Nanobody variants against an ABM domain-containing protein

The starting design is a nanobody (VHH) modelled against an ABM domain-containing protein from Alphaproteobacteria. Its framework rests on a largely helical patch of the target, while its CDR3 loop runs along a neighbouring strand. Every structure here is predicted, and every outcome comes from comparing computed interfaces rather than from measurement.

Target sequence: MANNKPKLFLFAVIQVKPEYFSAAKAALDEIIQPTLQEPGCHVFSAFVSKDRSDTLHLFECFENEDALNAHYAQDYTTSVFKKYETWLSAPVEVTKMYASSQVSWEQFHA

Starting binder sequence: QVQLVESGGGLVQPGGSLRLSCAASGFTFSDGKMTWVRQAPGKGPEWIADIEGEKPEIRDDSTKGRFTISRDNAKNTLYLQMTSLKPEDTALYYCTALFSFDGTGTRFWLYRGPGTQVTVSS

Computed backbone of the complex, before any changes:
């Protein structure tokens, strides 16, 4: 029986004050593995911007909104947001998306 | 600075009632998505209920009909009314806020309080 409910995709943009970039990246890196262990997390990938030295990006996929909420409830997630209050130059920007087609989703293997 | 401070926890007998409060400051309270989360020892966090605007939702089936989330925007306070408490409800209860500066949820901060302990035991 196929479950054809769309997964929830996110692009996140994290703008960091220059003096805190290394710390912000390290804090984000620390939560990658625990986030990937969450039952509802399919993708959690962090990137540095090619063109902006103060910017981190995330590409994420969760089973649904409830799985995203569970991620935001984790101690390690809230700890990062607490640190980011001081370290970021702007609030985290998140774009929520669904795959435009079944074929587009299948290439992520989750 | 944003602060969330929970209160109202304690020791209560099975079948009892408690009302938890979460006092908020440092952001426009009425614009936040407010949430109650609980965590028992050795378990992951459970998203119990949230309220966005005037739309409360109980997310956990085991607490439907027993727990009610509400907010008082004049007092910047979130509430969780708990009734018919069971030993399984024993946990540390946190409030969280997802606050969007532009009202869309696209750009936001996420805040969490230190929690208040609820212990249900005879």
């Amino acid at each position: 029986m196929a479950n054809n409910k769309p997964k929830l995709f996110l692009f996140a943009v994290i703008q960091v004050k220059p003096e805190y970039f290394s710390a912000a990246k390290a804090a984000l890196d620390e939560i990658i593995q625990p986030t990937l262990q969450e039952p509802g997390c399919h993708v959690f990938s962090a990137f540095v911007s090619k063109d902006r030295s103060d910017t981190l990006h995330l590409f994420e996929c969760f089973e649904n909104e409830d799985a995203l909420n569970a991620h935001y409830a984790q101690d390690y997630t809230t700890s990062v947001f607490k640190k980011y209050e001081t370290w970021l130059s702007a609030p985290v920007e998140v774009t929520k998306m669904y795959a435009s087609s079944q074929v587009s989703w299948e290439q992520f293997h989750a | 600075q944003v602060q969330l401070v929970e209160s109202g926890g304690g020791l209560v007998q099975p079948g009892g009632s408690l009302r938890l409060s979460c006092a908020a400051s440092g952001f426009t309270f009425s614009d936040g998505k407010m949430t109650w989360v609980r965590q028992a020892p050795g378990k992951g966090p459970e998203w119990i209920a949230d309220i966005e605007g005037e739309k409360p939702e109980i997310r956990d089936d085991s607490t439907k009909g027993r727990f009610t989330i509400s907010r008082d925007n004049a007092k910047n306070t979130l509430y969780l009314q708990m009734t018919s408490l069971k030993p399984e409800d024993t946990a540390l209860y946190y409030c969280t806020a997802l606050f969007s500066f532009d009202g869309t949820g696209t750009r936001f901060w996420l805040y969490r309080g230190p929690g208040t302990q609820v212990t249900v035991s005879s």

Numbering runs sequentially along each chain, without an antibody numbering scheme. In the binder's framework, Val37, Pro45 and Trp47 gather around target Ala73, and Arg112 forms a salt bridge with target Asp75. In CDR3, Thr106 and Phe108 make backbone hydrogen bonds to target Val94 and Val92, and nearby side chains cover the adjoining surface. This design is the first lead, and each mutant is built on and compared with the current lead.

Problem: A colleague thinks that E57K, in CDR2, weakens predicted binding. Is that so?

Solution: No, predicted binding is far stronger. Binder Glu57 has no steady partner, whereas Lys57 forms a salt bridge with Asp66 on a target helix, so a positive charge appears to suit this acidic spot. Binder Gln39 also gains a hydrogen bond to target Asp75, and binder Trp47 settles against target Asp66 and Ala70. E57K is carried forward.

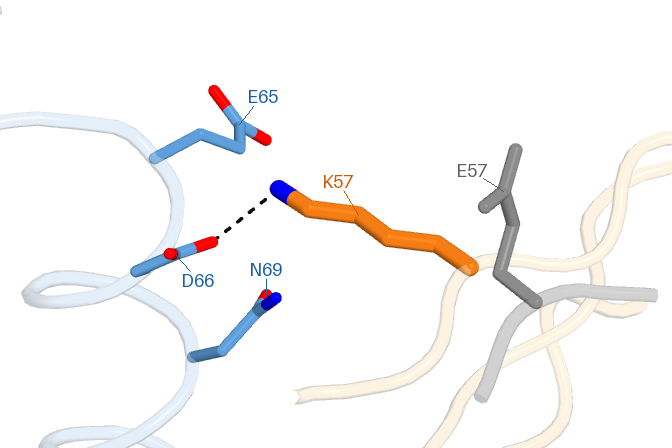
E57K near target Glu65, Asp66 and Asn69, with the old side chain gray, the new one orange and target residues blue. In every panel, a dashed line is a polar contact in that particular model; only those that persist from model to model count as bonds in the text.

Problem: Does W109N, in CDR3, make this a better binder?

Solution: No, it is predicted to be far worse. Binder Trp109 spreads across target Glu85, Leu88, Ala90 and Pro91, while the small, polar asparagine only grazes target Phe81. Losing that broad cover probably explains the drop.

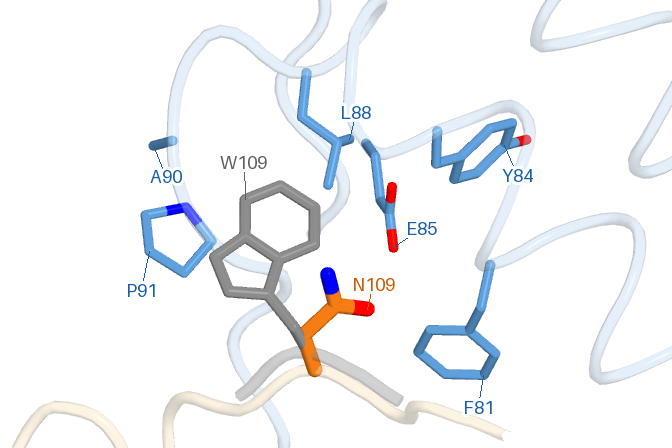
W109N among target Phe81, Glu85, Leu88, Ala90 and Pro91.

Problem: Would L110V, in CDR3, hurt the binder's grip?

Solution: Yes, predicted binding weakens greatly. Binder Leu110 lies against the target's helical residues Tyr72 and Phe81. Valine is also hydrophobic but may be too short to reach these rings, although the mutant cannot be placed reliably enough to check.

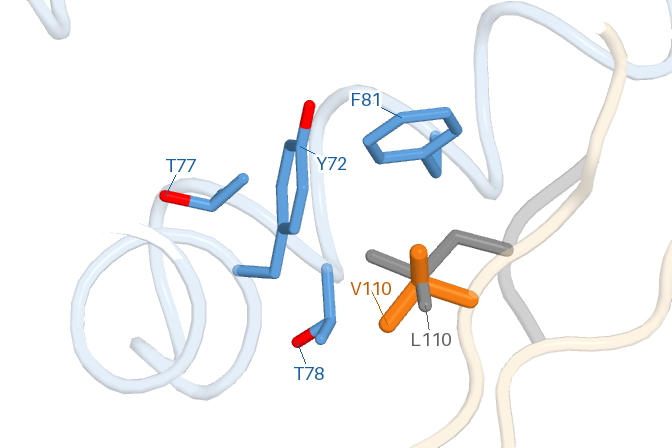
L110V beside target Tyr72, Thr78 and Phe81.

Problem: Is it true that L98H+F108I, both in CDR3, binds more poorly than the current lead?

Solution: Yes, far more poorly in the prediction. Binder Leu98 and Phe108 both touch target Tyr72, and Phe108 also reaches target Phe81 and Val94. Adding a polar histidine and removing the phenyl ring may disrupt this cluster, but the mutant's position is uncertain and neither edit can be blamed alone.

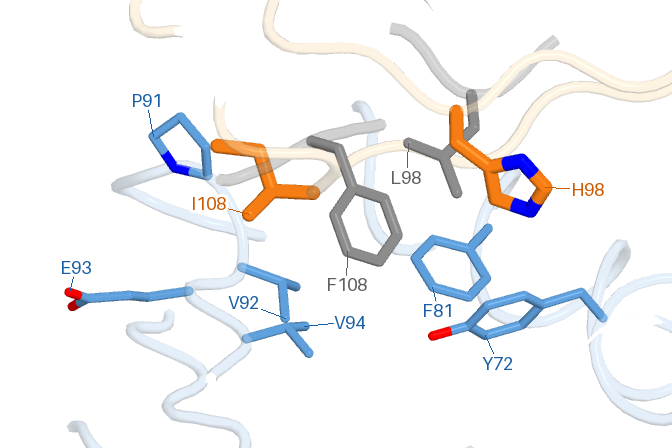
L98H+F108I with target Tyr72, Phe81, Val92 and Val94.

Problem: Does W109F improve on the current lead?

Solution: No, computed binding is much weaker. No dependable arrangement replaces the tryptophan's contacts with target Glu85 and the following loop. An aromatic ring alone seems insufficient, which suggests that the larger double ring matters.

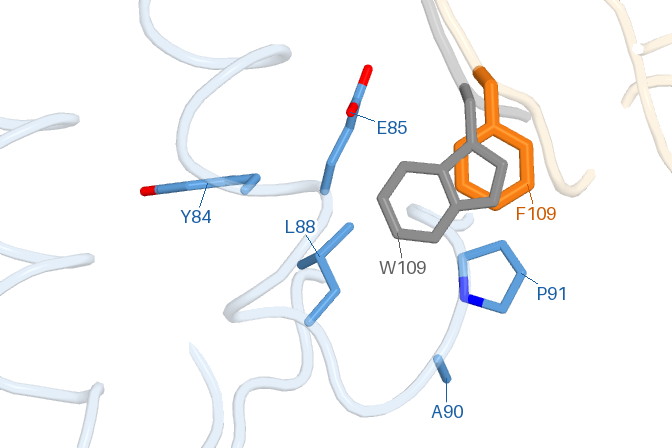
W109F beside target Glu85, Leu88, Ala90 and Pro91.

Problem: Would T106S, in CDR3, loosen the binder's hold?

Solution: No, binding is expected to hold about steady. Serine keeps the hydrogen bond to target Val94, which runs between backbones and needs no threonine methyl group. Binder Phe101 also recovers a contact with target Pro91, present at the start but not steady in the current lead. With no clear gain, the lead still carries only E57K.

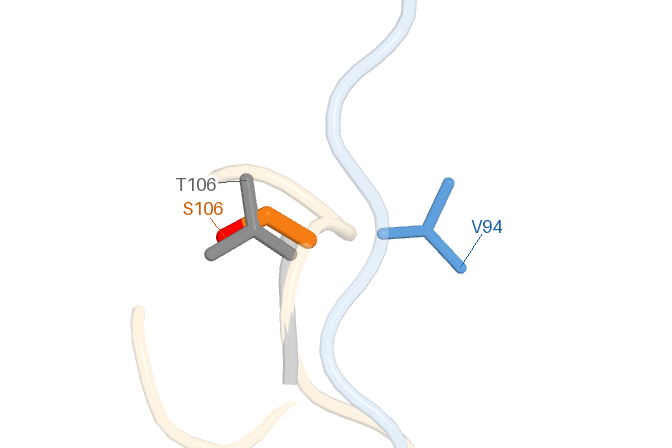
T106S next to target Val94.

Problem: A colleague expects W109E to bind more poorly than the current lead. Do the predictions agree?

Solution: Yes, predicted binding is far poorer, and the binder has no clear placement. Glutamate would bring a negative charge close to target Glu85 and give the nonpolar Leu88, Ala90 and Pro91 of the target little to replace the tryptophan.

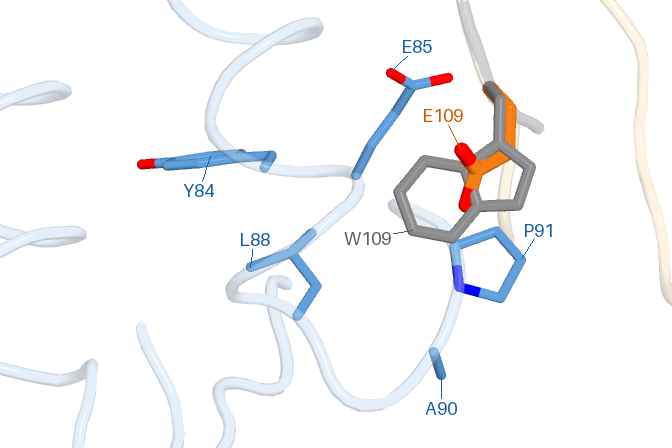
W109E laid onto the earlier design's pose, near target Glu85, Leu88 and Pro91.

Problem: Does D50S+Y111V, spanning CDR2 and CDR3, make a better binder?

Solution: No, the modelled binder is much worse. In the current lead, binder Asp50 hydrogen-bonds to target Asn69 and binder Tyr111 leans on target Glu85. Both shorter replacements hardly reach those partners, so either loss, or both, could be responsible.

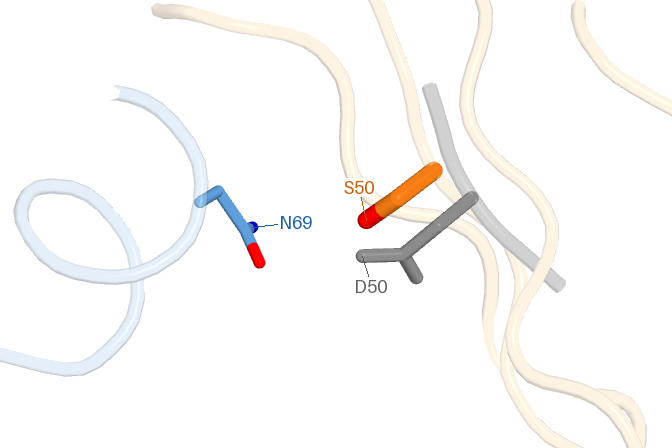
D50S next to target Asn69.

Problem: Would K57V hurt the binder's grip on the target?

Solution: Yes, predicted binding falls sharply. Uncharged valine cannot keep the salt bridge to target Asp66 and finds no steady substitute. The hydrogen bonds from binder Gln39 and Asp50 to target Asp75 and Asn69 also disappear, although binder Phe101 regains target Pro91. The lysine may therefore help seat this whole face of the nanobody.

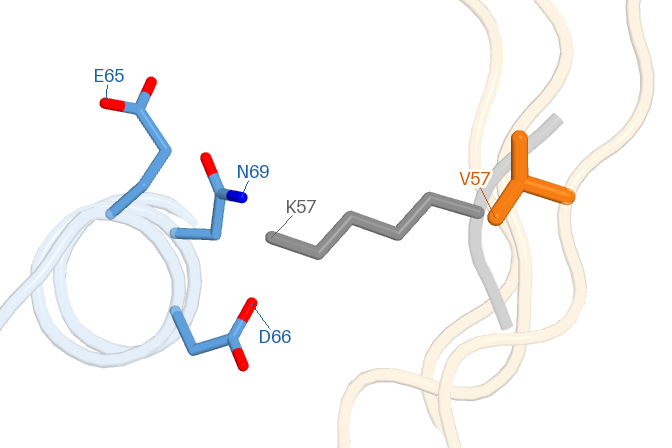
K57V near target Glu65, Asp66 and Asn69.

Problem: Is it true that R107M, in CDR3, weakens binding?

Solution: Yes, by a wide predicted margin. Binder Arg107 lies along Glu93 of the target strand and forms a salt bridge with it. Methionine keeps a long side chain but drops the charge, a plausible cause that the mutant's uncertain structure cannot confirm.

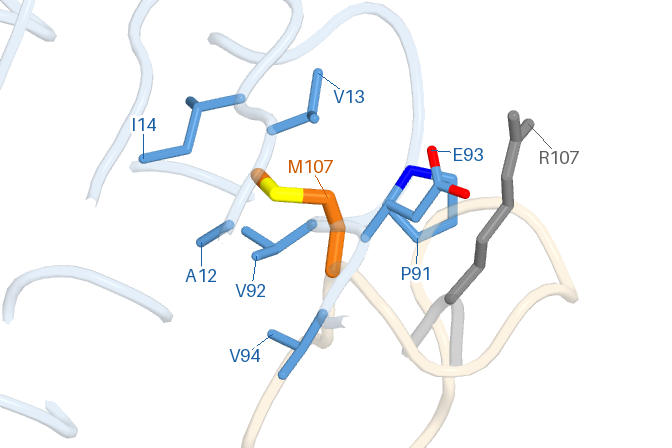
R107M laid onto the earlier design's pose, near target Val92, Glu93 and Val94.

Problem: Does W109I give a better binder?

Solution: No, a far worse one is predicted, without a trustworthy bound position. Isoleucine is hydrophobic, but probably too compact to span target Glu85, Leu88, Ala90 and Pro91 as tryptophan does.

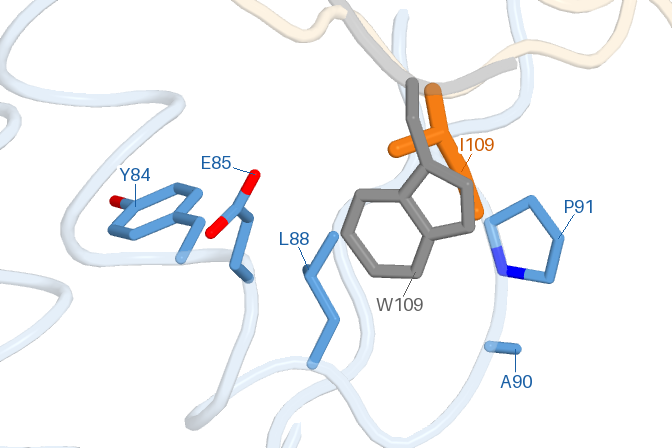
W109I with target Glu85, Leu88, Ala90 and Pro91.

Problem: Would F108S+Y111V weaken the binder's hold?

Solution: Yes, computed binding is far weaker. The edits remove one ring from target Tyr72, Phe81 and Val94, and another from target Glu85. Lost packing is a likely cause, but the new contacts are uncertain and the two effects cannot be separated.

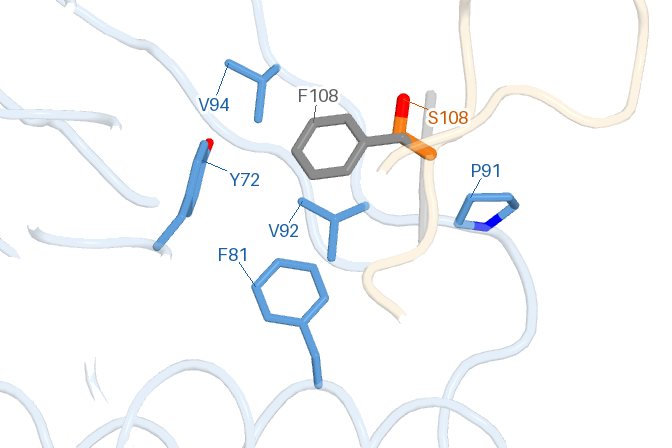
F108S laid onto the earlier design's pose, near target Tyr72, Phe81 and Val94.

Problem: A colleague suspects that F101V+T106L, both in CDR3, binds more poorly than the current lead. Does it?

Solution: No, it is predicted to bind more strongly. Binder Val101 rests on target Pro91, where the lead's phenylalanine has no steady contact. Binder Leu106 keeps the backbone bond to target Val94 and adds packing against that residue and target Lys96. Either edit could help by extending the nonpolar contact, and both join E57K in the current lead.

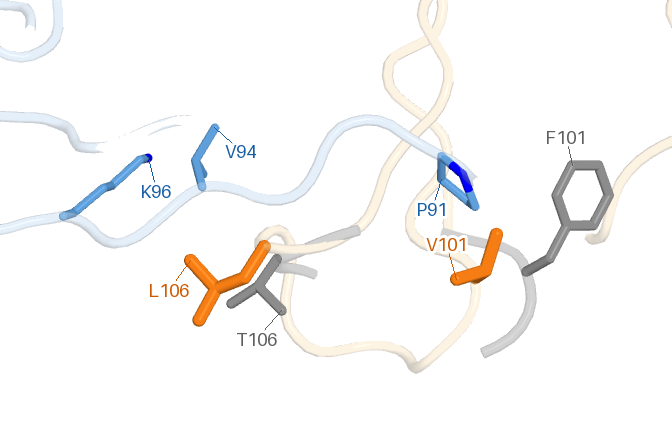
F101V+T106L beside target Pro91, Val94 and Lys96.

Problem: Does L106N+W109M improve the binder?

Solution: No, it is far worse in the prediction. Binder Asn106 retains the backbone bond but loses the packing on target Val94 and Lys96. Binder Met109 still touches target Glu85 and Pro91 but misses target Leu88 and Ala90. The result fits the other tryptophan replacements, though both edits may contribute.

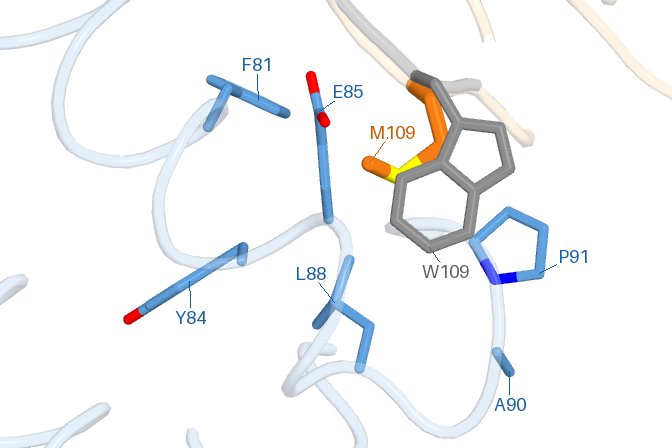
W109M among target Glu85, Leu88, Ala90 and Pro91.

Problem: Would K57S+L106S hurt the binder's grip?

Solution: Yes, binding is expected to weaken. Binder Ser57 loses the salt bridge to target Asp66, and binder Ser106 keeps its backbone bond but no longer covers target Val94 and Lys96. Binder Trp47 also slips off target Ala70. How much each serine costs is unresolved.

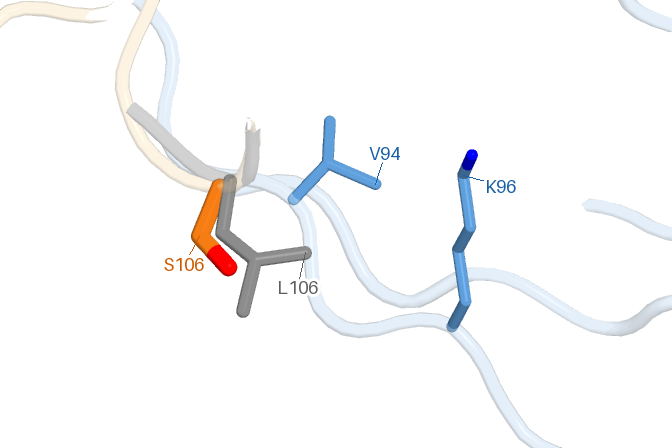
L106S next to target Val94 and Lys96.

Problem: Is it true that F108V binds more poorly than the current lead?

Solution: Yes, modelled binding is weaker. Valine preserves the backbone bond to target Val92 but gives up the ring's contacts with target Tyr72, Phe81 and Val94. Binder Leu106 also loses its packing on target Val94, while binder Leu110 picks up target Thr78. The ring thus appears to contribute beyond the backbone pairing.

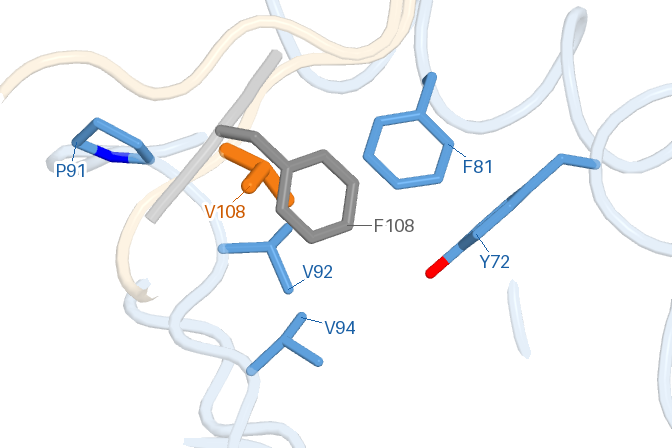
F108V with target Tyr72, Phe81, Val92 and Val94.

Problem: Does I58F, in CDR2, make this a better binder?

Solution: Yes, predicted binding improves. Neither isoleucine nor phenylalanine steadily touches the target here, so the contacts do not explain the gain. An indirect effect on the neighbouring binder Lys57 is possible but unproven. I58F is carried into the current lead.

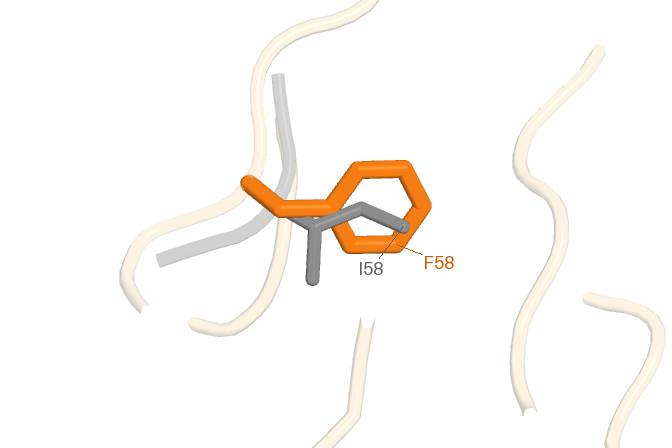
I58F, with no target residue close enough to be drawn.

Problem: Would Y111N loosen the binder's hold?

Solution: Yes, a large loss of binding is predicted, and the mutant's placement is unreliable. Binder Tyr111 lies against target Glu85, and asparagine offers much less surface. Because this edit comes alone, it suggests that the tyrosine matters in itself.

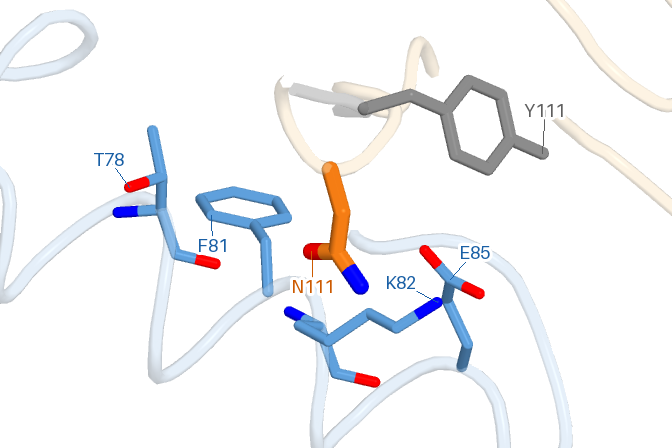
Y111N laid onto the earlier design's pose, near target Phe81, Lys82 and Glu85.

Problem: A colleague thinks that L110D binds more poorly than the current lead. Is that so?

Solution: Yes, far more poorly in the prediction, with no convincing bound arrangement. Aspartate would put a charge where leucine meets target Tyr72 and Phe81. Together with L110V, this suggests that the position needs both nonpolar character and reach.

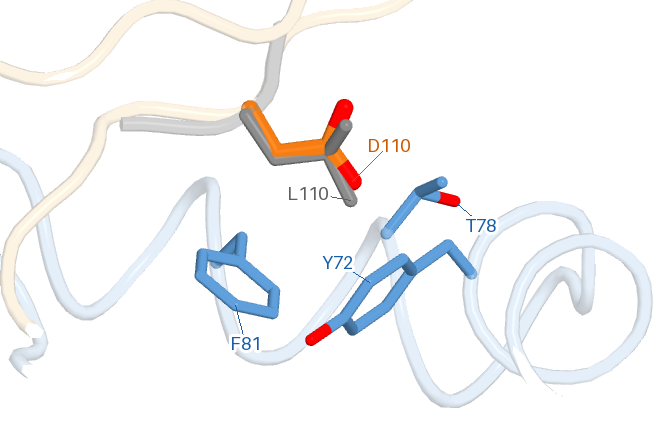
L110D laid onto the earlier design's pose, near target Tyr72, Thr78 and Phe81.

The best design in the series carries E57K+I58F+F101V+T106L. Its interface is modelled with confidence, and it is predicted to bind far better than the starting design.

Final binder sequence: QVQLVESGGGLVQPGGSLRLSCAASGFTFSDGKMTWVRQAPGKGPEWIADIEGEKPKFRDDSTKGRFTISRDNAKNTLYLQMTSLKPEDTALYYCTALFSVDGTGLRFWLYRGPGTQVTVSS

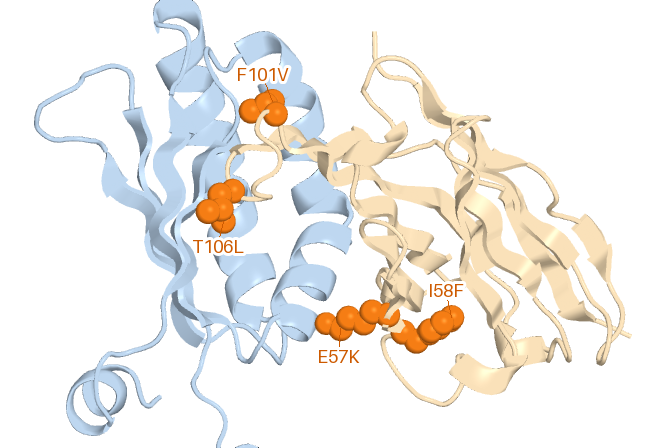
The whole final complex, with the target pale blue, the binder pale orange and the side chains that differ from the start as orange spheres.

Against this target, the predictions favor a CDR3 that pairs its backbone with target Val92 and Val94 and covers the adjacent surface with large side chains. Binder Trp109 is the clearest case, since every replacement tried fares far worse, even phenylalanine. Binder Phe108 and Leu110 suit the aromatic patch at target Tyr72 and Phe81, with binder Leu98 alongside and binder Tyr111 on target Glu85. Binder Val101 and Leu106 are favored as a pair. Arginine is preferred to methionine at binder position 107, although in the final model it rests on target Glu93 without the earlier salt bridge.

On the helical side, the predictions favor complementary charges and hydrogen bonds, most clearly binder Lys57 opposite target Asp66. In the final model, binder Lys33 and Asp50 bond to target Asn69, and binder Gln39 and Arg112 engage target Asp75, though none of these four is tested alone. Phenylalanine is favored at binder position 58 without steady contact. The changes to avoid are those that shrink the side chains at binder positions 108 to 111, put acidic or small polar residues into that cluster, or remove the positive charges facing target Asp66 and Glu93.